Edits to a nanobody against a fungal HPt domain-containing protein

Target sequence: MTTFDQLLDMDDEDDHGFSFSIVSNYFEQAEATFKEMDTALNKGDLSELSRLGHFLKGSSAAIGLSKVKKTCERIQNIGNRQDGEERLTEAEALKRIESLLEQVKEEYAEAEAHLKSIYEEAR

Starting nanobody, numbered sequentially along the chain: EVQLVESGGGLVQPGGSLRLSCAASGFTEHLVLMSWVRQAPGKGLEWVSYISVISGSTNYADSVKGRFTISRDNSKNTLYLQMNSLRAEDTASYYCARVYLDGTITFVWGQGTLVTVSS

Structure prediction before any mutation:
């Protein structure tokens, strides 16, 4: 909410297009990142999955999407074969990330719909 | 750290053209948007145009559509604004801005370049 209020403060009174452009670019970035995660998962590339999780975690935090951020953080850590205090085999890490990737896509879809509805009402 | 340096401003007659450049140094990780923002004398900031880093999609304020064109040259880390059919109301300081999303929303601004449109 505070982050979103900062975005709205940047708009002209007549045009909220700039703040929506930032959110729209997050959507593009997130969707591109999900495709990259799919590719990395198919290749079994845990290092790349960790990098992508870290990347999307930062972007999602900036927009205030706490569920997406938290799931991305788990993907990042599990890509380093850690889940809390647990050390994972490569196979265990990949299996968990497969499930988390499904989860984060659902969390993202819900957040995307919510953010778009806010901008439709604010117009 | 990222630094932005605008150039290309000056005095031009109505109907004239100018091309603004914004040379950037520094990293591009988490960069999502590059934009031009202007501030007319005694007025607030008005965003003019922006370009999406990932898709290359462009957008313009209604006041400049059809007259201004935003573009970039990634090999030179440079953003451009081609301004045609300039009007007196385009007189402003023009700022290049970058938006990063990494934990928070971070804006990086240049020092600005003055455009004056006058007879």

All structures and binding effects described here are predicted by computation, and none has been measured in a laboratory.

Mutant 1. Do S55F and L101G together affect how the starting nanobody, the running best so far, binds the target? Result: They seem to: predicted binding weakens greatly. S55 in CDR2 hydrogen-bonds to target E28, and L101 in CDR3 nestles among target Y26, S59, A62 and I63. The mutant has no reliable pose. Phenylalanine cannot supply that hydrogen bond and glycine has no side chain to bury, so either could be responsible. Neither edit is kept.

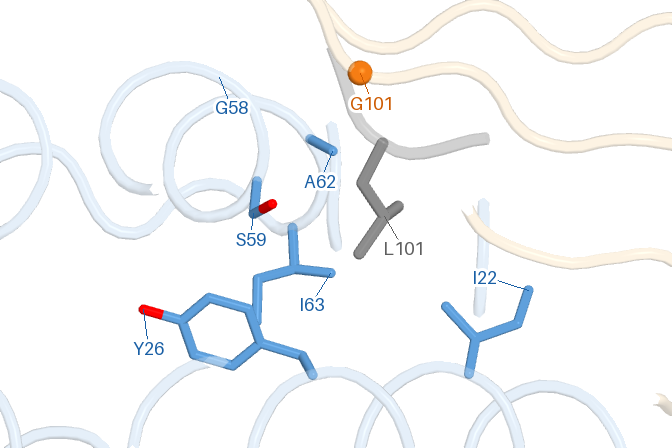
L101G beside target Y26, S59, A62 and I63, with the old side chain gray, the new one orange and target residues blue. Throughout, dashed lines are the polar contacts of just the one model drawn; the text follows the consensus of the predictions, so the two can differ.

Mutant 2. Is the pair L33N and V99W likely to be harmful to binding? Result: Yes, likely harmful. L33 in CDR1 rests against target N25, and V99 in CDR3 against target I22. After the edits, the nanobody cannot be placed with confidence. Asparagine may be too polar for its site, or tryptophan too bulky, and both are dropped.

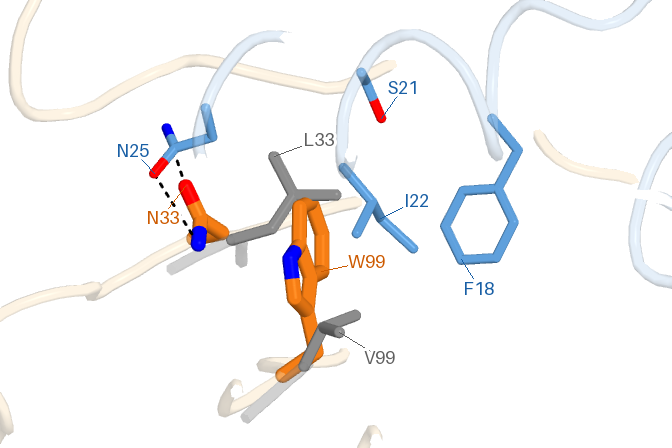
L33N and V99W with target F18, S21, I22 and N25.

Mutant 3. Would Y50F and S57Q, both in CDR2, hurt how this binder sticks to the target? Result: No, likely no real effect. F50 leans on target S21 just as Y50 does. S57 only grazes target E28, and Q57 finds no lasting partner, so little seems to be at stake there. The running best is unchanged.

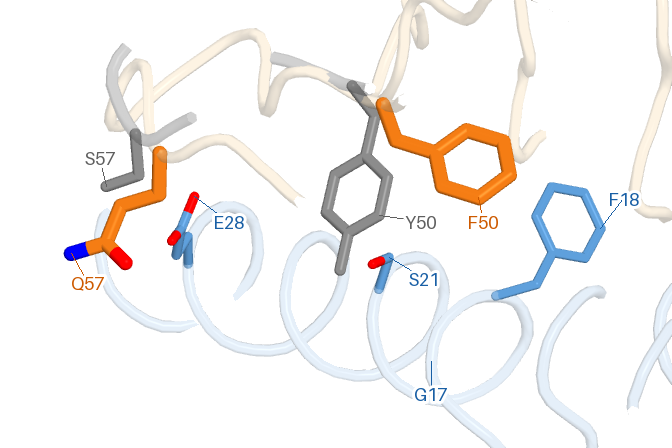
Y50F and S57Q with target G17, F18, S21 and E28.

Mutant 4. With S52N and S55F, does the nanobody bind more tightly or more loosely than the running best? Result: More loosely, by prediction. These CDR2 serines both hydrogen-bond to target E28, and S52 also bonds to target N25. The mutant's pose is uncertain. Larger side chains may disturb this polar cluster, though the two effects cannot be separated. The edits are set aside.

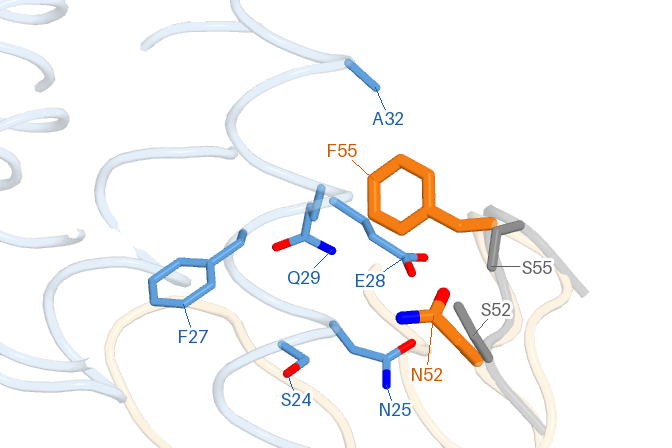
S55F and S52N near target N25, E28 and Q29, with the mutant laid onto the earlier design's pose.

Mutant 5. Does Y50F alone weaken or strengthen binding? Result: Neither; predicted binding is steady. The ring meets target S21 with or without its hydroxyl, which suggests that the hydroxyl contributes little. It also implies that S57Q is close to neutral in mutant 3. The running best retains Y50.

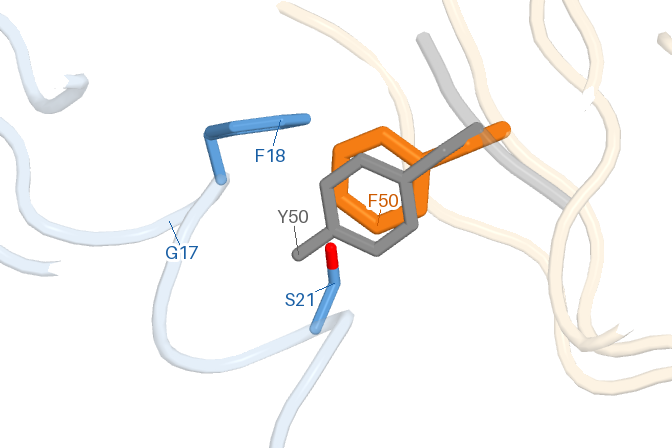
Y50F with target G17, F18 and S21.

Mutant 6. If S57L and F107Y were made, would binding suffer? Result: No, it is expected to hold steady. L57 gives up the serine's faint contact with target E28. In CDR3, F107 lies against target M10, F18 and I22, while Y107 keeps the last two and trades M10 for F4 and L7. Either aromatic ring appears to suit this hydrophobic patch. Neither edit is carried forward.

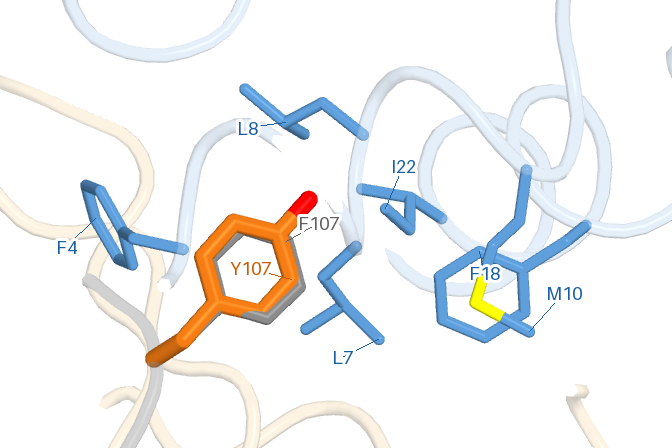
F107Y with target F4, L7, M10, F18 and I22.

Mutant 7. Do Y50N and S52G affect how the nanobody binds? Result: They seem to: predicted binding improves. N50 stays against target S21 and adds a hydrogen bond to it, and the nanobody's N59 gains one to the same serine. G52 forfeits the bonds to target N25 and E28, only brushing N25. Smaller residues may let CDR2 settle where its amides can reach S21, but the credit belongs to the pair. This mutant becomes the running best.

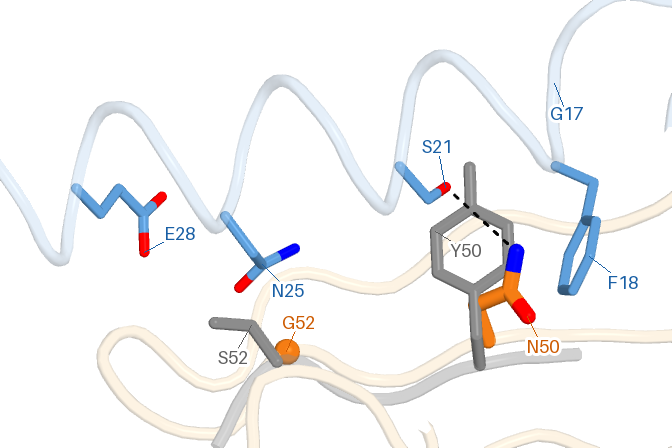
Y50N and S52G with target F18, S21, N25 and E28.

Mutant 8. Is H30N likely to be harmful to binding? Result: No, likely neutral. This CDR1 position rests on target F55 as either histidine or asparagine, so the contact apparently needs no ring. The nanobody's V32 also comes up against target N25, without evident benefit. Mutant 7 remains the running best.

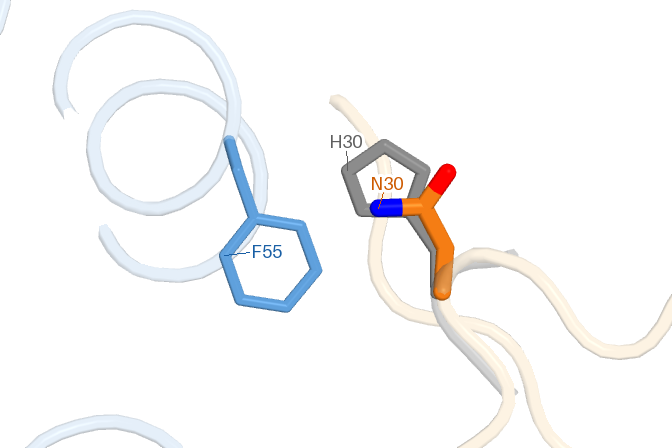
H30N with target F55.

Mutant 9. Would L33A and I105T hurt how this binder sticks? Result: No, likely no real effect. L33 now lies against target S21, whereas A33 only skims I22 and N25. In CDR3, I105 sits snugly on target L7 and A62, whereas T105 reaches them and M10 only lightly. Target N25 gains hydrogen bonds from the nanobody's N50 and S57 and a contact from V32, while the N59 bond to target S21 and the S55 backbone bond to target E28 disappear. Gains and losses may cancel, and the edits are not kept.

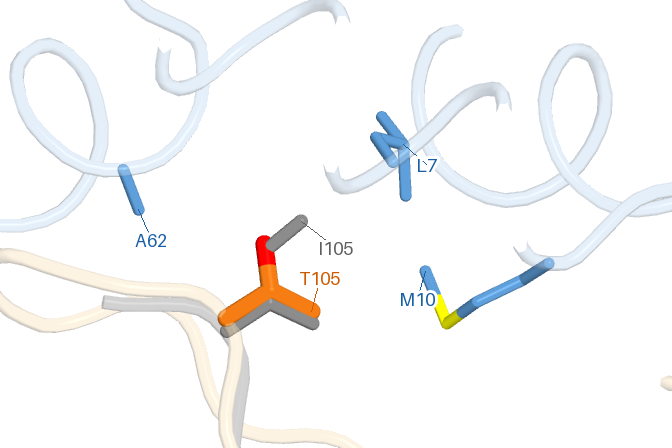
I105T with target L7, M10 and A62.

Mutant 10. Does the E29F mutant bind more tightly or more loosely than the running best? Result: More loosely, according to the prediction. E29 in CDR1 touches target F55, but F29 holds no steady contact. The nanobody's H30 also leaves F55, L101 leaves target Y26, and L33 moves from target S21 to N25. N59 closes on S21, and framework E46 approaches the like-charged target D12. The binder appears to shift instead of pairing two aromatic rings. E29 stays.

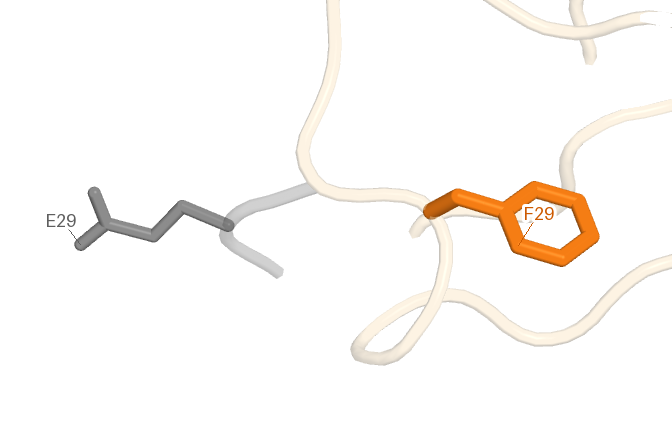
E29F, with the old binder laid onto the new pose and no target residue close enough to be drawn.

Mutant 11. Do G52L and N59S weaken or strengthen binding? Result: They are predicted to weaken it sharply. In CDR2, G52 just reaches target N25, and N59 hydrogen-bonds to target S21. No dependable pose emerges for the mutant. Leucine may crowd the target helix, and serine may be too short to maintain the bond. Both edits are discarded.

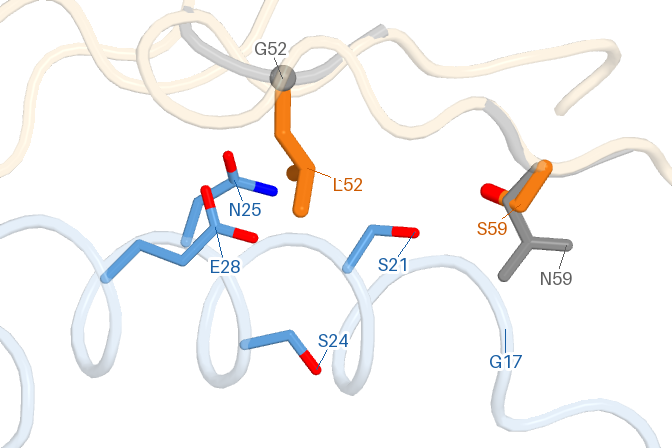
G52L and N59S near target S21, N25 and E28, with the mutant laid onto the earlier design's pose.

Mutant 12. If V53L and I105Y were made, would binding suffer? Result: Yes, it is expected to suffer badly. V53 in CDR2 has only a glancing contact with target N25, while I105 fits against target L7 and A62. The mutant cannot be positioned reliably. Both edits add bulk, and since the smaller T105 is tolerated in mutant 9, crowding by tyrosine is plausible but unproven. The running best stands.

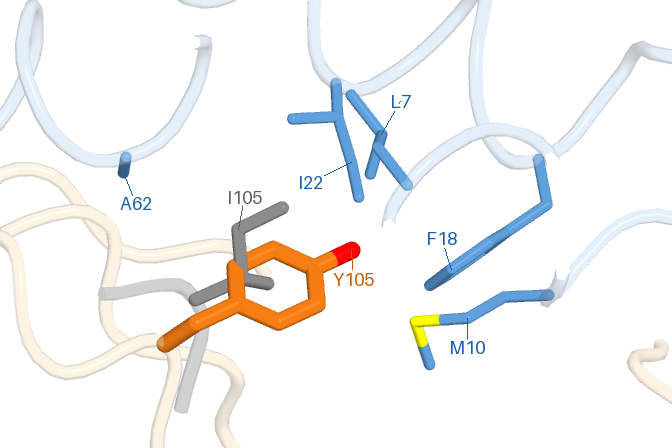
I105Y with target L7, M10, F18, I22 and A62.

Mutant 13. Do H30N and I54L affect how the nanobody binds? Result: They seem to: predicted binding improves. N30 stays on target F55, and L54 in CDR2 lies along target E28 and Q29 as I54 does. The nanobody's V32 gains contact with target N25, and S55 loses its backbone bond to E28. Because H30N alone is neutral, I54L probably matters, alone or in combination, though the contacts do not show why. Both edits enter the running best.

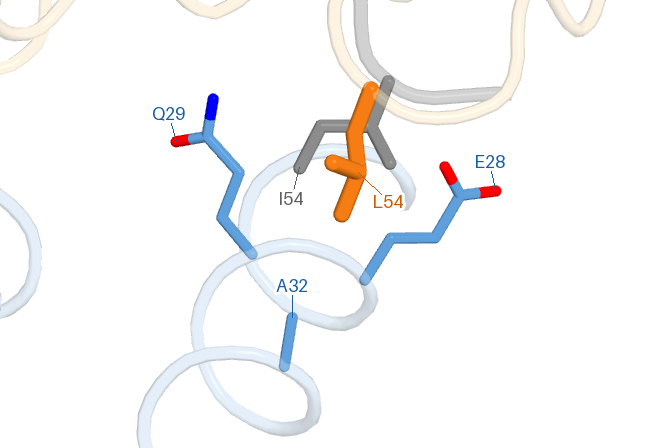
I54L with target E28, Q29 and A32.

Mutant 14. Is L101Y likely to be harmful to binding? Result: Yes, likely very harmful. L101 occupies the pocket formed by target Y26, S59, A62 and I63, and with tyrosine no trustworthy pose is found. A long, rigid ring with a polar tip probably fits this space poorly. L101 is retained.

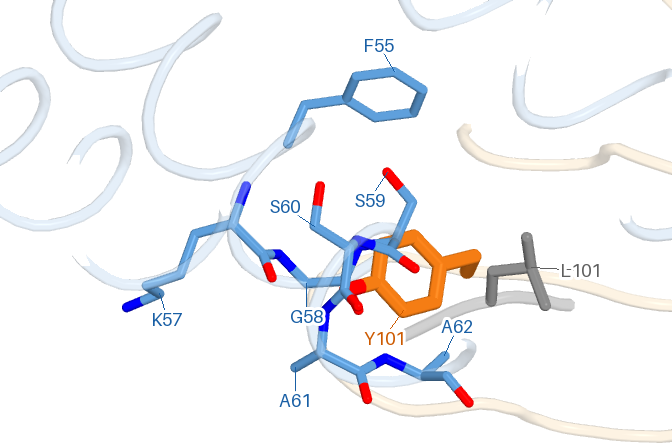
L101Y near target F55, G58, S59 and A62, with the mutant laid onto the earlier design's pose.

Mutant 15. Would L33V hurt how this binder sticks? Result: No, it is predicted to help. L33 contacts target F18 and S21, while V33 meets I22 and N25. The nanobody's N59 now also presses on target S21, and I105 on target M10. These gains seem to outweigh V32 leaving target Q29 and framework D62 nearing the like-charged target D15. A shorter side chain that is still hydrophobic may seat the binder better. L33V joins the running best.

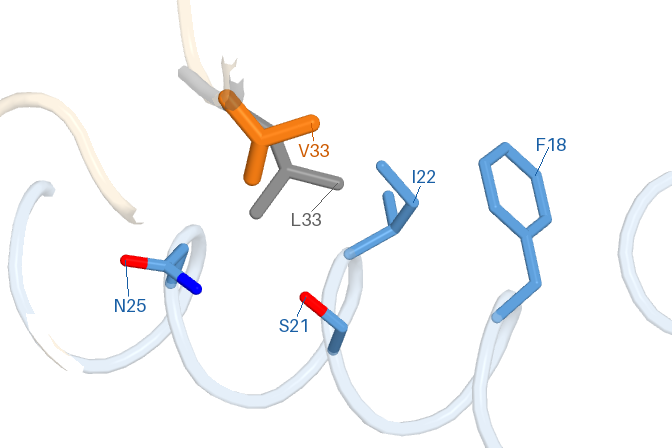
L33V with target F18, S21, I22 and N25.

Mutant 16. Does the G52S mutant bind more tightly or more loosely than the running best? Result: Far more loosely, by prediction. Where glycine hardly meets target N25, serine restores the original hydrogen bonds to N25 and E28, and the nanobody's V32 regains target Q29. However, N50 loses contact with target F18, L101 with target I22, and I105 with target M10. In this remodelled interface, even a small side chain may hold the binder off the hydrophobic surface, costing more than the bonds repay. G52 stays.

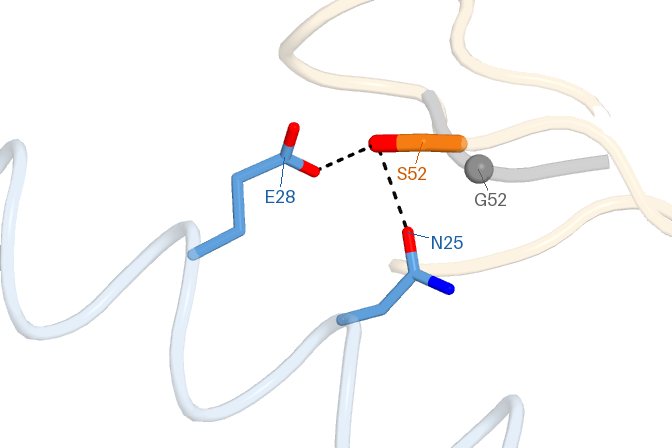
G52S with target N25 and E28.

Mutant 17. Do S57V and L101V weaken or strengthen binding? Result: They are predicted to weaken it greatly. S57 lightly touches target N25 and E28, while L101 contacts target I22, Y26, S59, A62 and I63. The mutant's placement is unreliable. Earlier edits at 57 are tolerated, so valine falling short in the pocket is the likelier cause, although it is not tested alone. Neither edit is adopted.

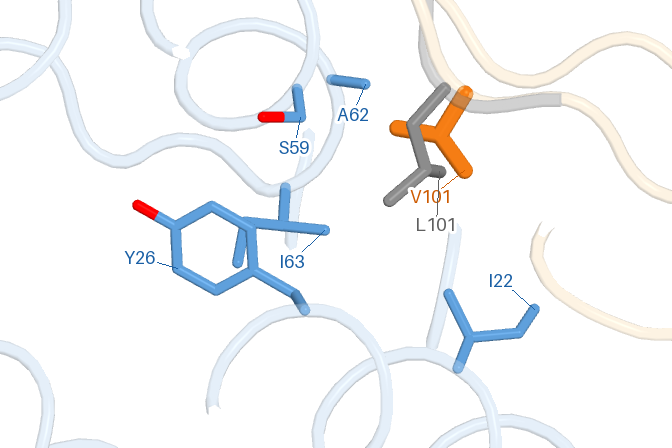
L101V with target I22, Y26, S59, A62 and I63.

Mutant 18. If L101Q were made, would binding suffer? Result: Yes, it is expected to suffer severely. Leucine's fit among target I22, Y26, S59, A62 and I63 gives way to an uncertain pose. Glutamine is similar in size, but burying its amide in this largely nonpolar pocket is probably costly. The running best keeps L101.

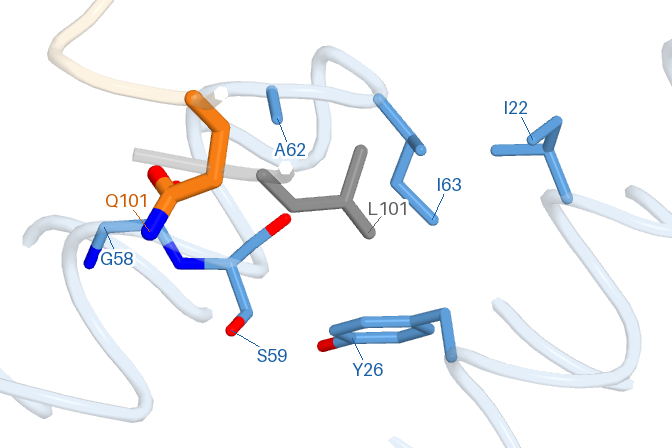
L101Q with target I22, Y26, S59, A62 and I63.

The best design overall is mutant 15, which carries H30N, L33V, Y50N, S52G and I54L. It has a confidently modelled interface and is predicted to bind far better than the starting nanobody.

Final sequence: EVQLVESGGGLVQPGGSLRLSCAASGFTENLVVMSWVRQAPGKGLEWVSNIGVLSGSTNYADSVKGRFTISRDNSKNTLYLQMNSLRAEDTASYYCARVYLDGTITFVWGQGTLVTVSS

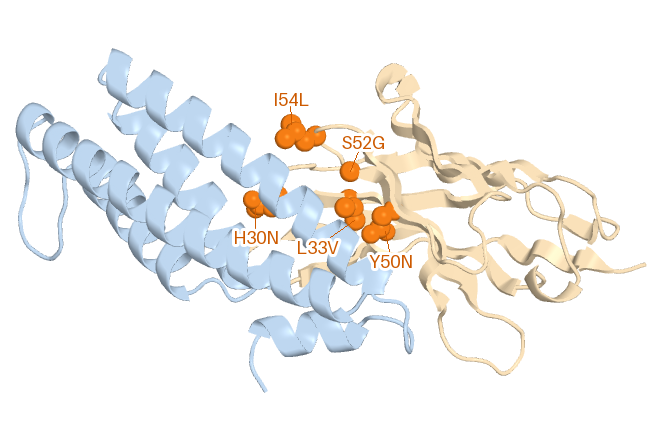
The whole final complex, with the target pale blue, the binder pale orange and side chains that differ from the start as orange spheres.

Against this target, the predictions favor a hydrophobic CDR3 anchored by L101 in the pocket of target I22, Y26, S59, A62 and I63. Every mutant that replaces this leucine fares far worse, whether the replacement is smaller, aromatic or polar. Around it, the nanobody's V99 meets target I22, G103 bonds backbone to backbone with target G58, and I105 and an aromatic residue at 107 cover target L7, M10, F18 and A62. Framework W47 adds contact with target G17 and F18.

Along the target helix bearing S21 and N25, the predictions favor compact nanobody residues: valine at 33, glycine at 52, and asparagines at 50 and 59 that hydrogen-bond to S21. Farther along, L54 lies against target E28 and Q29, and S55 bonds to E28. Binder positions 30 and 57 appear more forgiving.

The edits to avoid, by prediction, are replacing L101, restoring a side chain at 52 in this design, and putting phenylalanine at 29. Bulky residues at 55, 99 and 105 are also suspect, though each is tried only alongside another edit. Added hydrogen bonds do not appear worthwhile when they come at the expense of the hydrophobic fit.